# Exploring a minibinder against a HEPN domain-containing protein

The target is a HEPN domain-containing protein.

Target sequence: MREASWKDCLEKNSSMRISPDIERAKSLIETSEERISIVGEIDERNANFIFEDYYSSLLEILHALVLLNGYKVTNHICLGYYLRDILKREDLFIIFDDLRYKRNSLTYYGRRMDFGTAMESIEKSKMLIREVKKFVDIALRRKS

Starting minibinder: SKEEELEEMEYRFEQVKFVAKFMGENDPLYLAAKAAYEKKDIEAFDKYANLQFNAFAKYLRSQ

Backbone model:
């Protein structure tokens, strides 16, 4: 049965309390930024694969955020619950969960998005990366 | 399985309703998604929910 909340994630050990891991968080941020810095021109042939790159960068930024706050997360939906339940951003959660749904459909069922949907999913990922980075910046300032 | 797909549709319908609070309950995409949900038409629901969520994301980017 799927986790239903951040609290449930902690109870099921899909999210685990750890000592804040600043160095790993910084490494993930760097990896995330490098991943998207090498993306070239997007077309109908590569848009779904480029979406996967942006989704991976989004995950890296989300993992960095929870690591800075003393958590390790193993289930992607639990990163969404952190946005919803801890950061109180249900608007961002809905967009993240839509991206998670699309990525799972692509990865596990081979269902490619049409070009327009893929481009919109890339834009959603960019917006979420930007918004989550604001929280990462706040968390990094607290550690300095 | 179809049971898992129906459960996912029910889960996503809660999100569709949340979006309607921002985009309006008279929004044609909401009404289409709701009608598809009531018919348990998974394919139509996925189509209209996707379009509604795209519109919501564009709204958020404009803020």

All structures here, and all effects of mutations on binding, are computed rather than measured.

## 1. N54R and R61M

On the binder's third helix, N54 rests against target E120 and hydrogen-bonds to K124, while binder R61 forms a salt bridge with E120 and touches M127. Do N54R and R61M bring a gain, a loss or no change?

A predicted loss, so the starting design remains the running best. The variant has no reliable placement on the target. Arginine may be repelled by K124, and methionine cannot keep the salt bridge, but these effects are not separated here.

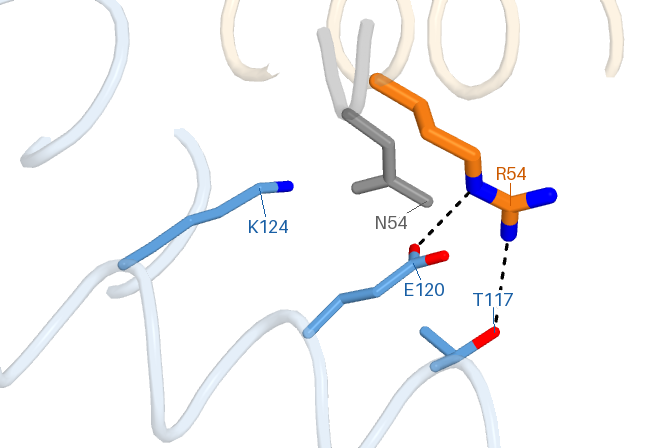
N54R near target T117, E120 and K124, with the old side chain gray, the new one orange and target residues blue. Only one of the repeated predictions is pictured each time, with dashes for its possible hydrogen bonds; only those that persist from model to model count as bonds in the text.

## 2. Y11R and L60A

Binder Y11, on the first helix, lies against target D97 and hydrogen-bonds to it. Binder L60, on the third, contacts target D91 and M127. After Y11R and L60A, does the design bind more or less avidly?

Much less avidly, by prediction, and we discard both. No convincing complex emerges. Giving up an aromatic ring and most of a leucine plausibly costs packing on both helices.

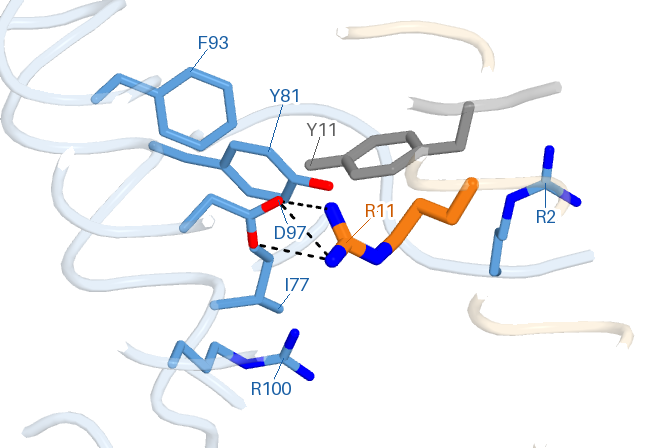
Y11R among target R2, I77, Y81, F93, D97 and R100.

## 3. R12Y and F18H

On the binder's first helix, R12 pairs with target D98, and F18 covers target E90, D91 and I94. What do R12Y and F18H do to the interaction?

They are predicted to loosen it, so neither stays. The binding geometry becomes uncertain. The cause could be the missing salt bridge, the smaller and more polar ring at position 18, or both.

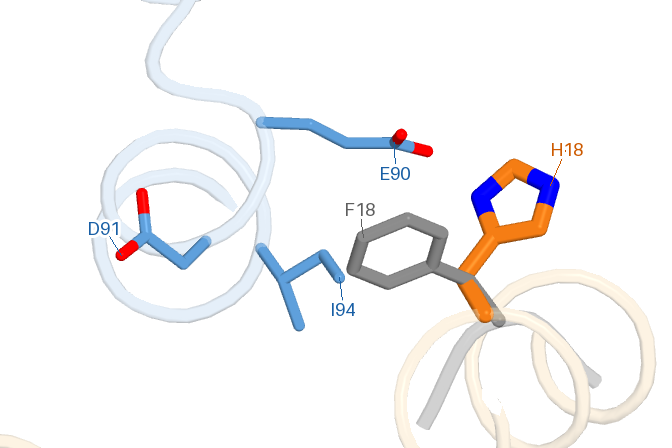
F18H beside target E90, D91 and I94.

## 4. N50Y and N54Q

The binder's third-helix asparagines N50 and N54 hydrogen-bond to target K102 and K124, respectively. Is the variant with N50Y and N54Q predicted to bind more strongly?

No, it appears weaker in the model, and we set it aside. The binder sits differently, with Y50 hydrogen-bonding to target D98 and leaning on D98 and Y101, while Q54 only grazes D98. These contacts apparently do not make up for the bonds to the lysines.

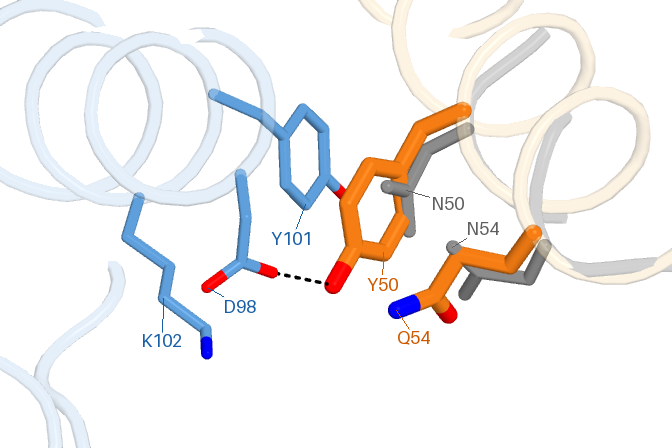
N50Y and N54Q near target D98, Y101 and K102, with the old binder laid onto the new pose.

## 5. E5V and D46L

Binder E5, on the first helix, has no lasting target contact, and binder D46, on the third, just brushes target Y101. Do E5V and D46L weaken binding?

Yes, predicted binding falls sharply, and both are dropped. The model finds no dependable pose, and the sparse original contacts do not explain so large a loss.

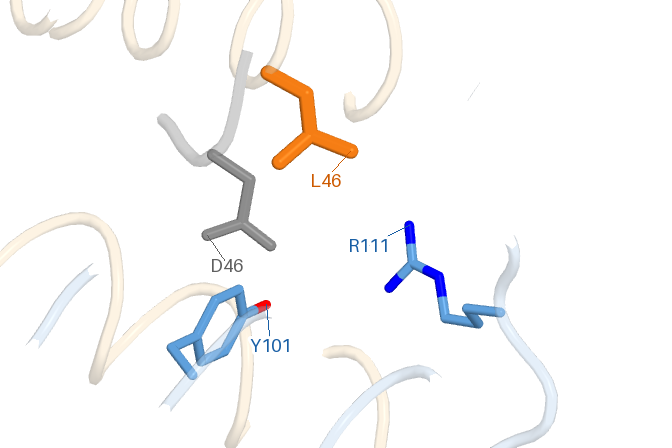
D46L near target Y101 and R111.

## 6. N54W

Now only binder N54 changes, where it meets target E120 and K124. In which direction does N54W shift affinity?

Steeply downward, the calculation says, so we keep the starting design. No trustworthy pose is found. A bulky indole probably fits poorly among these charged side chains, where the small amide can make a hydrogen bond.

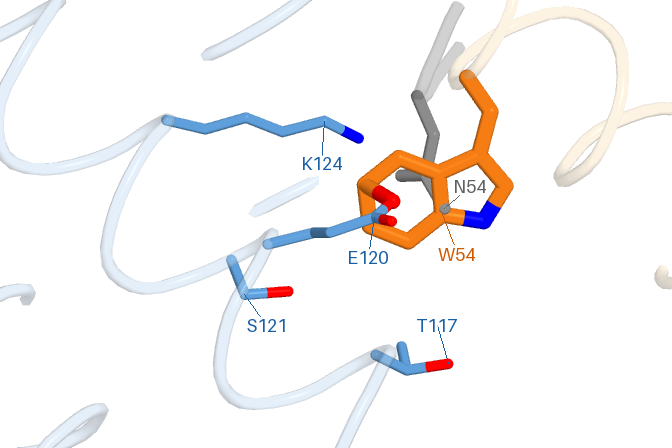
N54W among target T117, E120, S121 and K124.

## 7. F53M and A57D

Along the binder's third helix, F53 presses on target I94 and D98, and A57 sits against target K124. Should we expect gain, loss or no change from F53M with A57D?

A large predicted loss, and neither is retained. The variant has no well-defined binding mode. Flexible methionine may replace the ring poorly, or aspartate may be costly to bury at a close contact, even beside a lysine.

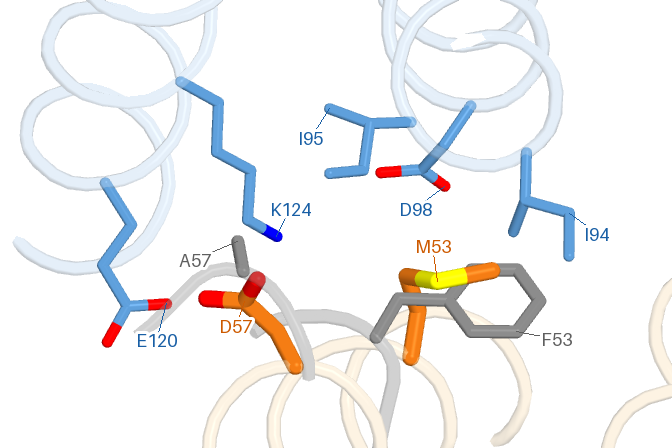
F53M and A57D with target I94, I95, D98, E120 and K124.

## 8. Q15H

Binder Q15, on the first helix, touches target I94 and hydrogen-bonds to D97. After Q15H, is the target held more or less avidly?

Far more avidly, according to the prediction, and this variant becomes the running best. H15 lies against target F93 as well as I94 and D97. Neither it nor binder Y11 now hydrogen-bonds to D97, which suggests that fitting a flat ring onto this partly hydrophobic patch is worth more than those bonds.

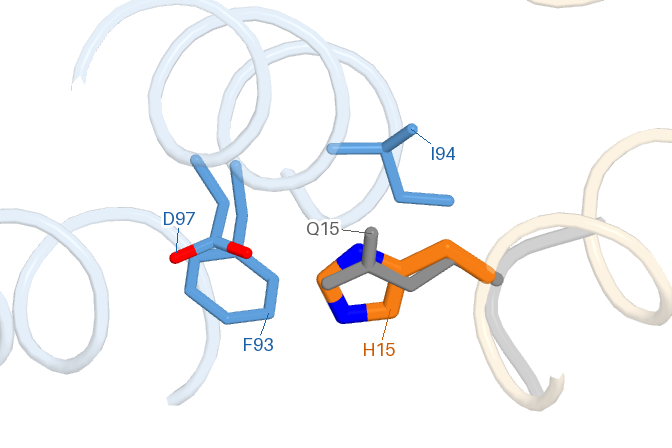
Q15H against target F93, I94 and D97.

## 9. N54D

With H15 in place, we return to binder N54, which touches target E120 and hydrogen-bonds to K124. What does N54D do to the interaction?

It tightens the modelled interaction, and D54 joins the running best. The hydrogen bond to K124 becomes a salt bridge, and contact with E120 persists. Aspartate adds charge without bulk, and its attraction to the lysine seems to outweigh repulsion from nearby target D98 and E120. A preference for something short also fits the earlier arginine, glutamine and tryptophan variants.

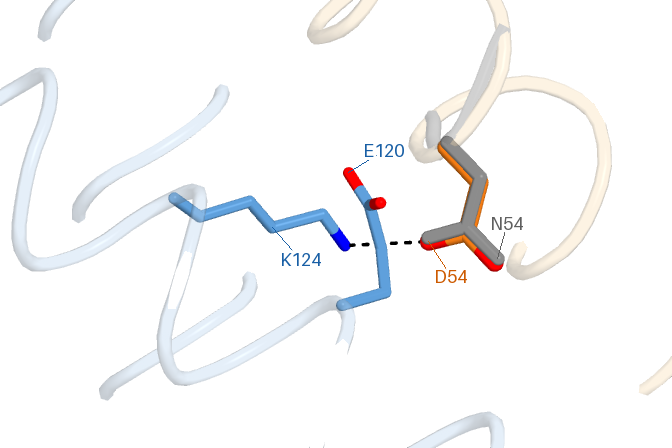
N54D beside target E120 and K124.

## 10. A57G and R61M

In the running best, binder A57 contacts target I95 and K124, while binder R61 pairs with target E120 and touches M127. Is the variant with A57G and R61M predicted to bind more strongly?

No, its computed binding is much weaker, and we leave it behind. G57 hardly reaches I95 or K124, and M61 rests on target E123 and M127. Binder D54 and K58 gain salt bridges to target K102 and E120, respectively, while binder N50 loses its bond to K102. Glycine removes packing and tends to destabilize helices, so it is a reasonable suspect, though it is not tested alone.

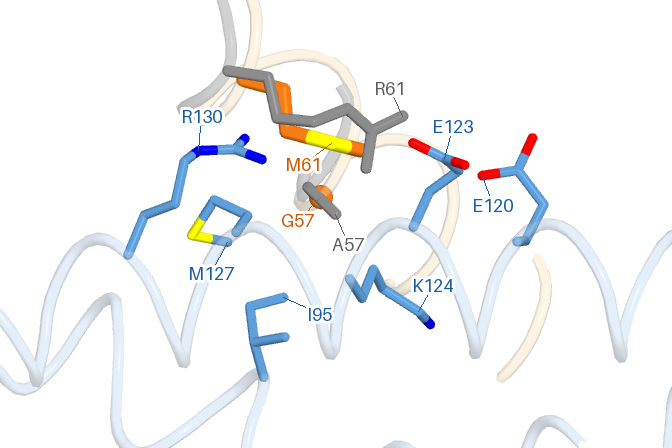
A57G and R61M near target I95, E120, E123, K124 and M127.

## 11. N50S and R61M

Binder N50 hydrogen-bonds to target K102, and binder R61 still meets target E120 and M127. Does combining N50S with R61M weaken binding?

No, it strengthens predicted binding, and both mutations enter the running best. S50 keeps the bond to K102, M61 keeps the contact with M127, and binder K58 takes over the salt bridge to E120. Binder R12 also no longer sits near the like-charged K102. Neither mutation can take sole credit, but methionine is evidently acceptable here, which adds to our suspicion of glycine in the previous variant.

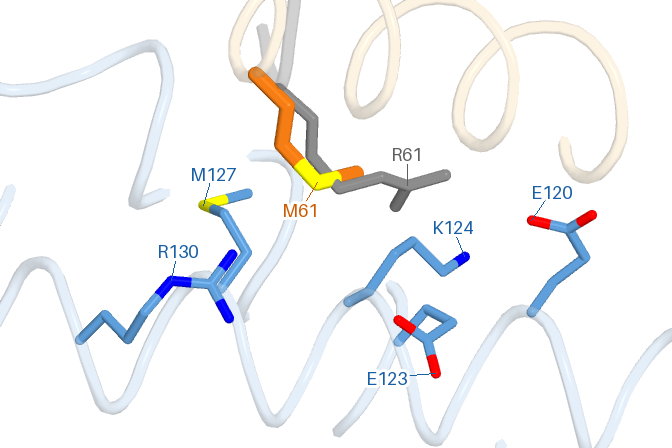
R61M with target E120, E123, K124, M127 and R130.

## 12. E8I

Binder E8, on the first helix, forms a salt bridge with target R2 and touches Y101, but also lies near the target's negative D97. Which way does E8I move affinity?

Neither way: predicted affinity is about the same, and the running best keeps E8. Isoleucine maintains the Y101 contact, and binder Y11 regains its hydrogen bond to D97. Losing an attraction and relieving a repulsion may roughly cancel.

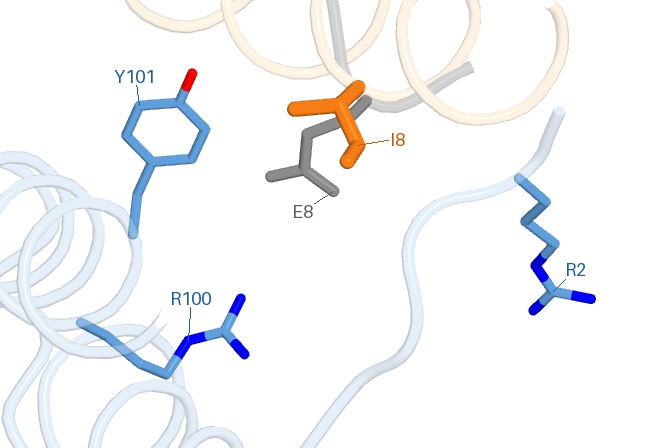
E8I near target R2, R100 and Y101.

## 13. F56K

Binder F56, on the third helix, lies across target D91 and I95. Is F56K a gain, a loss or no change?

A heavy loss in the prediction, so phenylalanine stays. The binder shifts, bringing K56 against target I94, while binder H15, F18 and V19 all lose their hold on that residue. New contacts appear, including a salt bridge from binder E5 to target R111, but do not seem to compensate. The ring at 56 probably helps seat the whole interface.

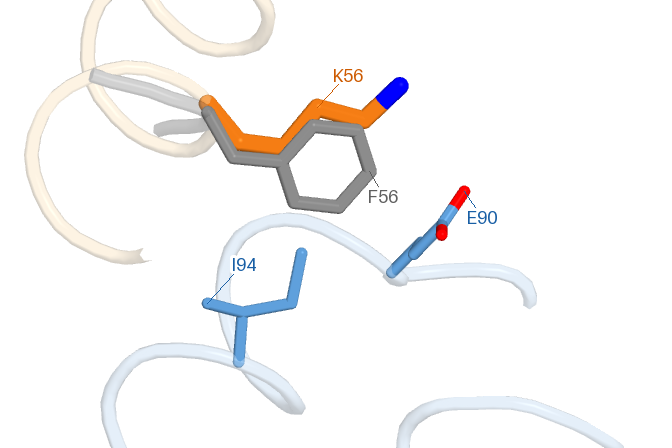
F56K near target E90 and I94, with the old binder laid onto the new pose.

## 14. F13W and F18Y

On the binder's first helix, F13 makes no consistent target contact, while F18 touches target E90 and I94. After F13W and F18Y, is binding more or less avid?

Apparently neither, as modelled binding is about unchanged, and we adopt neither mutation. W13 stays out of the interface, and Y18 has the same partners as F18. Keeping a six-membered aromatic ring likely preserves the packing.

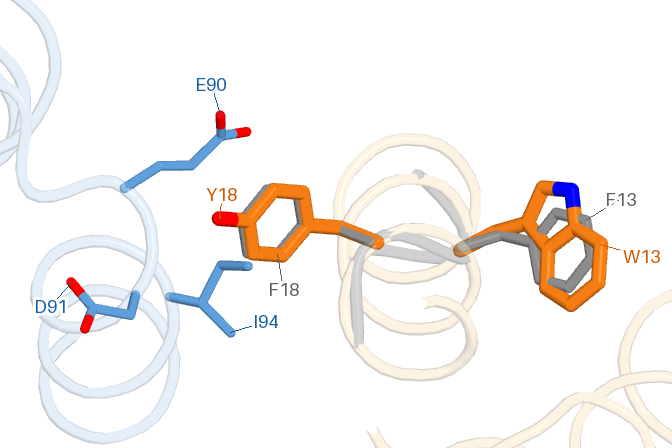
F18Y and F13W, shown with target E90, D91 and I94.

## 15. E43K

Binder E43 sits on the third helix without a regular partner on the target. What does the charge reversal E43K do to the interaction?

Nothing notable is predicted, and the running best stands. K43 finds no partner either, so its charge is presumably too remote to matter.

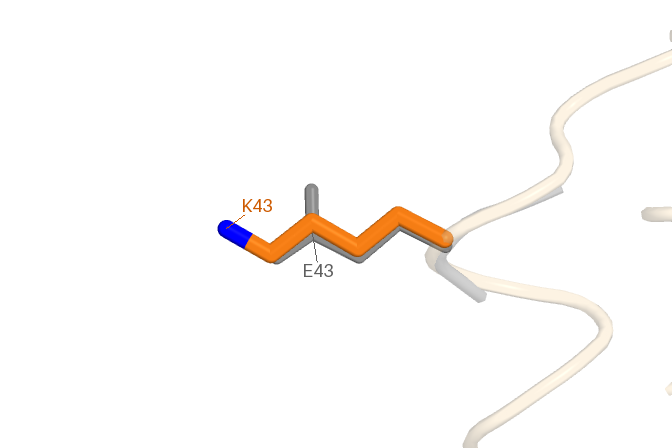
E43K, with no target residue close enough to be drawn.

## 16. E8I and M23L

Binder E8 still pairs with target R2 and touches Y101, close to D97. Binder M23, also on the first helix, has no persistent target contact. Is the variant with E8I and M23L predicted to bind more strongly?

Yes, it is, and it becomes the running best. I8 rests on Y101, and binder Y11 gains contact with target M1, although binder R12 is again near the positive target K102. L23 remains off the interface. Since E8I alone changes little in the same background, M23L appears to make the difference, by itself or together with I8. The contacts do not show how.

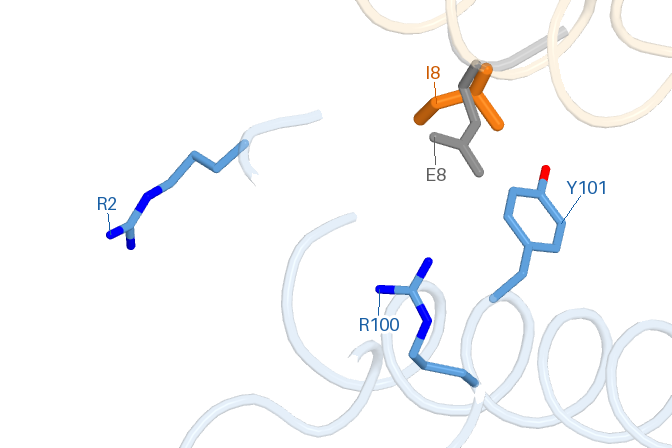
E8I beside target R2, R100 and Y101.

## 17. A57L

Binder A57 sets its methyl group against target K124. In which direction does A57L shift affinity?

Far downward, by computation, so alanine is kept. The variant cannot be placed with confidence. Leucine is comfortable in helices, so crowding is the likelier problem. Together with the aspartate and glycine variants, this suggests a space suited to a methyl group.

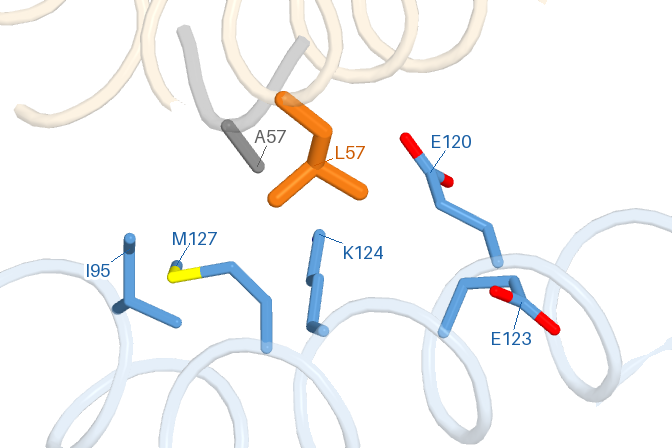
A57L among target I95, E120, E123, K124 and M127.

## 18. H15Q

Binder H15 contacts target F93, I94 and D97. Now that other positions have changed, does restoring glutamine with H15Q weaken binding?

Yes, it does in the prediction, and histidine stays. Q15 touches I94 and recovers its hydrogen bond to D97 but loses F93. Binder Y11 and F56 also lose contact with target M1 and I95, respectively. Once more, ring packing seems to count for more than the hydrogen bond.

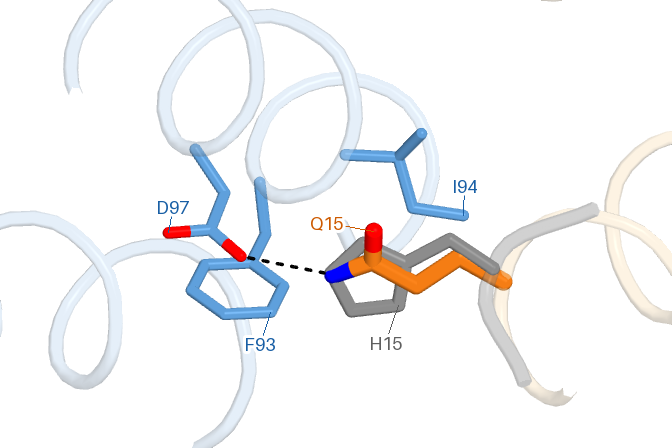
H15Q against target F93, I94 and D97.

## What this target wants from a binder

The best design overall is variant 16, carrying E8I, Q15H, M23L, N50S, N54D and R61M. It is predicted to bind far better than the starting design, and its modelled interface is confident.

Final sequence: SKEEELEIMEYRFEHVKFVAKFLGENDPLYLAAKAAYEKKDIEAFDKYASLQFDAFAKYLMSQ

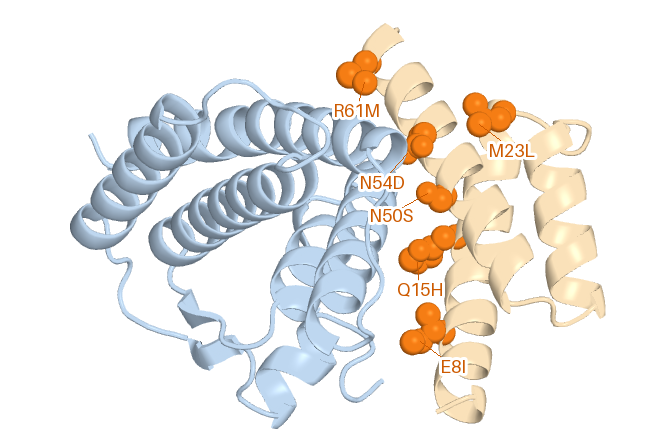
The final complex, with the target pale blue, the binder pale orange and side chains that differ from the start as orange spheres.

The predictions favor a binder whose first and third helices cover the target's hydrophobic F93, I94 and I95. Binder H15, F18, V19 and F53 gather around I94, while F56 covers I95. Single mutations support histidine at 15 and phenylalanine at 56, and position 18 appears to accept tyrosine too.

Around that core, they favor short side chains facing the target's lysines: aspartate at 54 to pair with K124, alanine at 57 to fit against it, and a small hydrogen-bonding residue at 50 for K102. Binder R12 and K58 supply salt bridges to target D98 and E120. Isoleucine at 8 on target Y101, methionine at 61 on target M127 and leucine at 23 belong to the favored design, though their gains appear only in combinations.

The predictions argue against bulk at binder positions 54 and 57, and against lysine at 56. Paired mutations also suggest caution with glycine or aspartate at 57, with replacing Y11 and L60, and with making E5 and D46 hydrophobic. Those two acidic residues look marginal at the start, yet in the final model they bond to target R111 and Y101.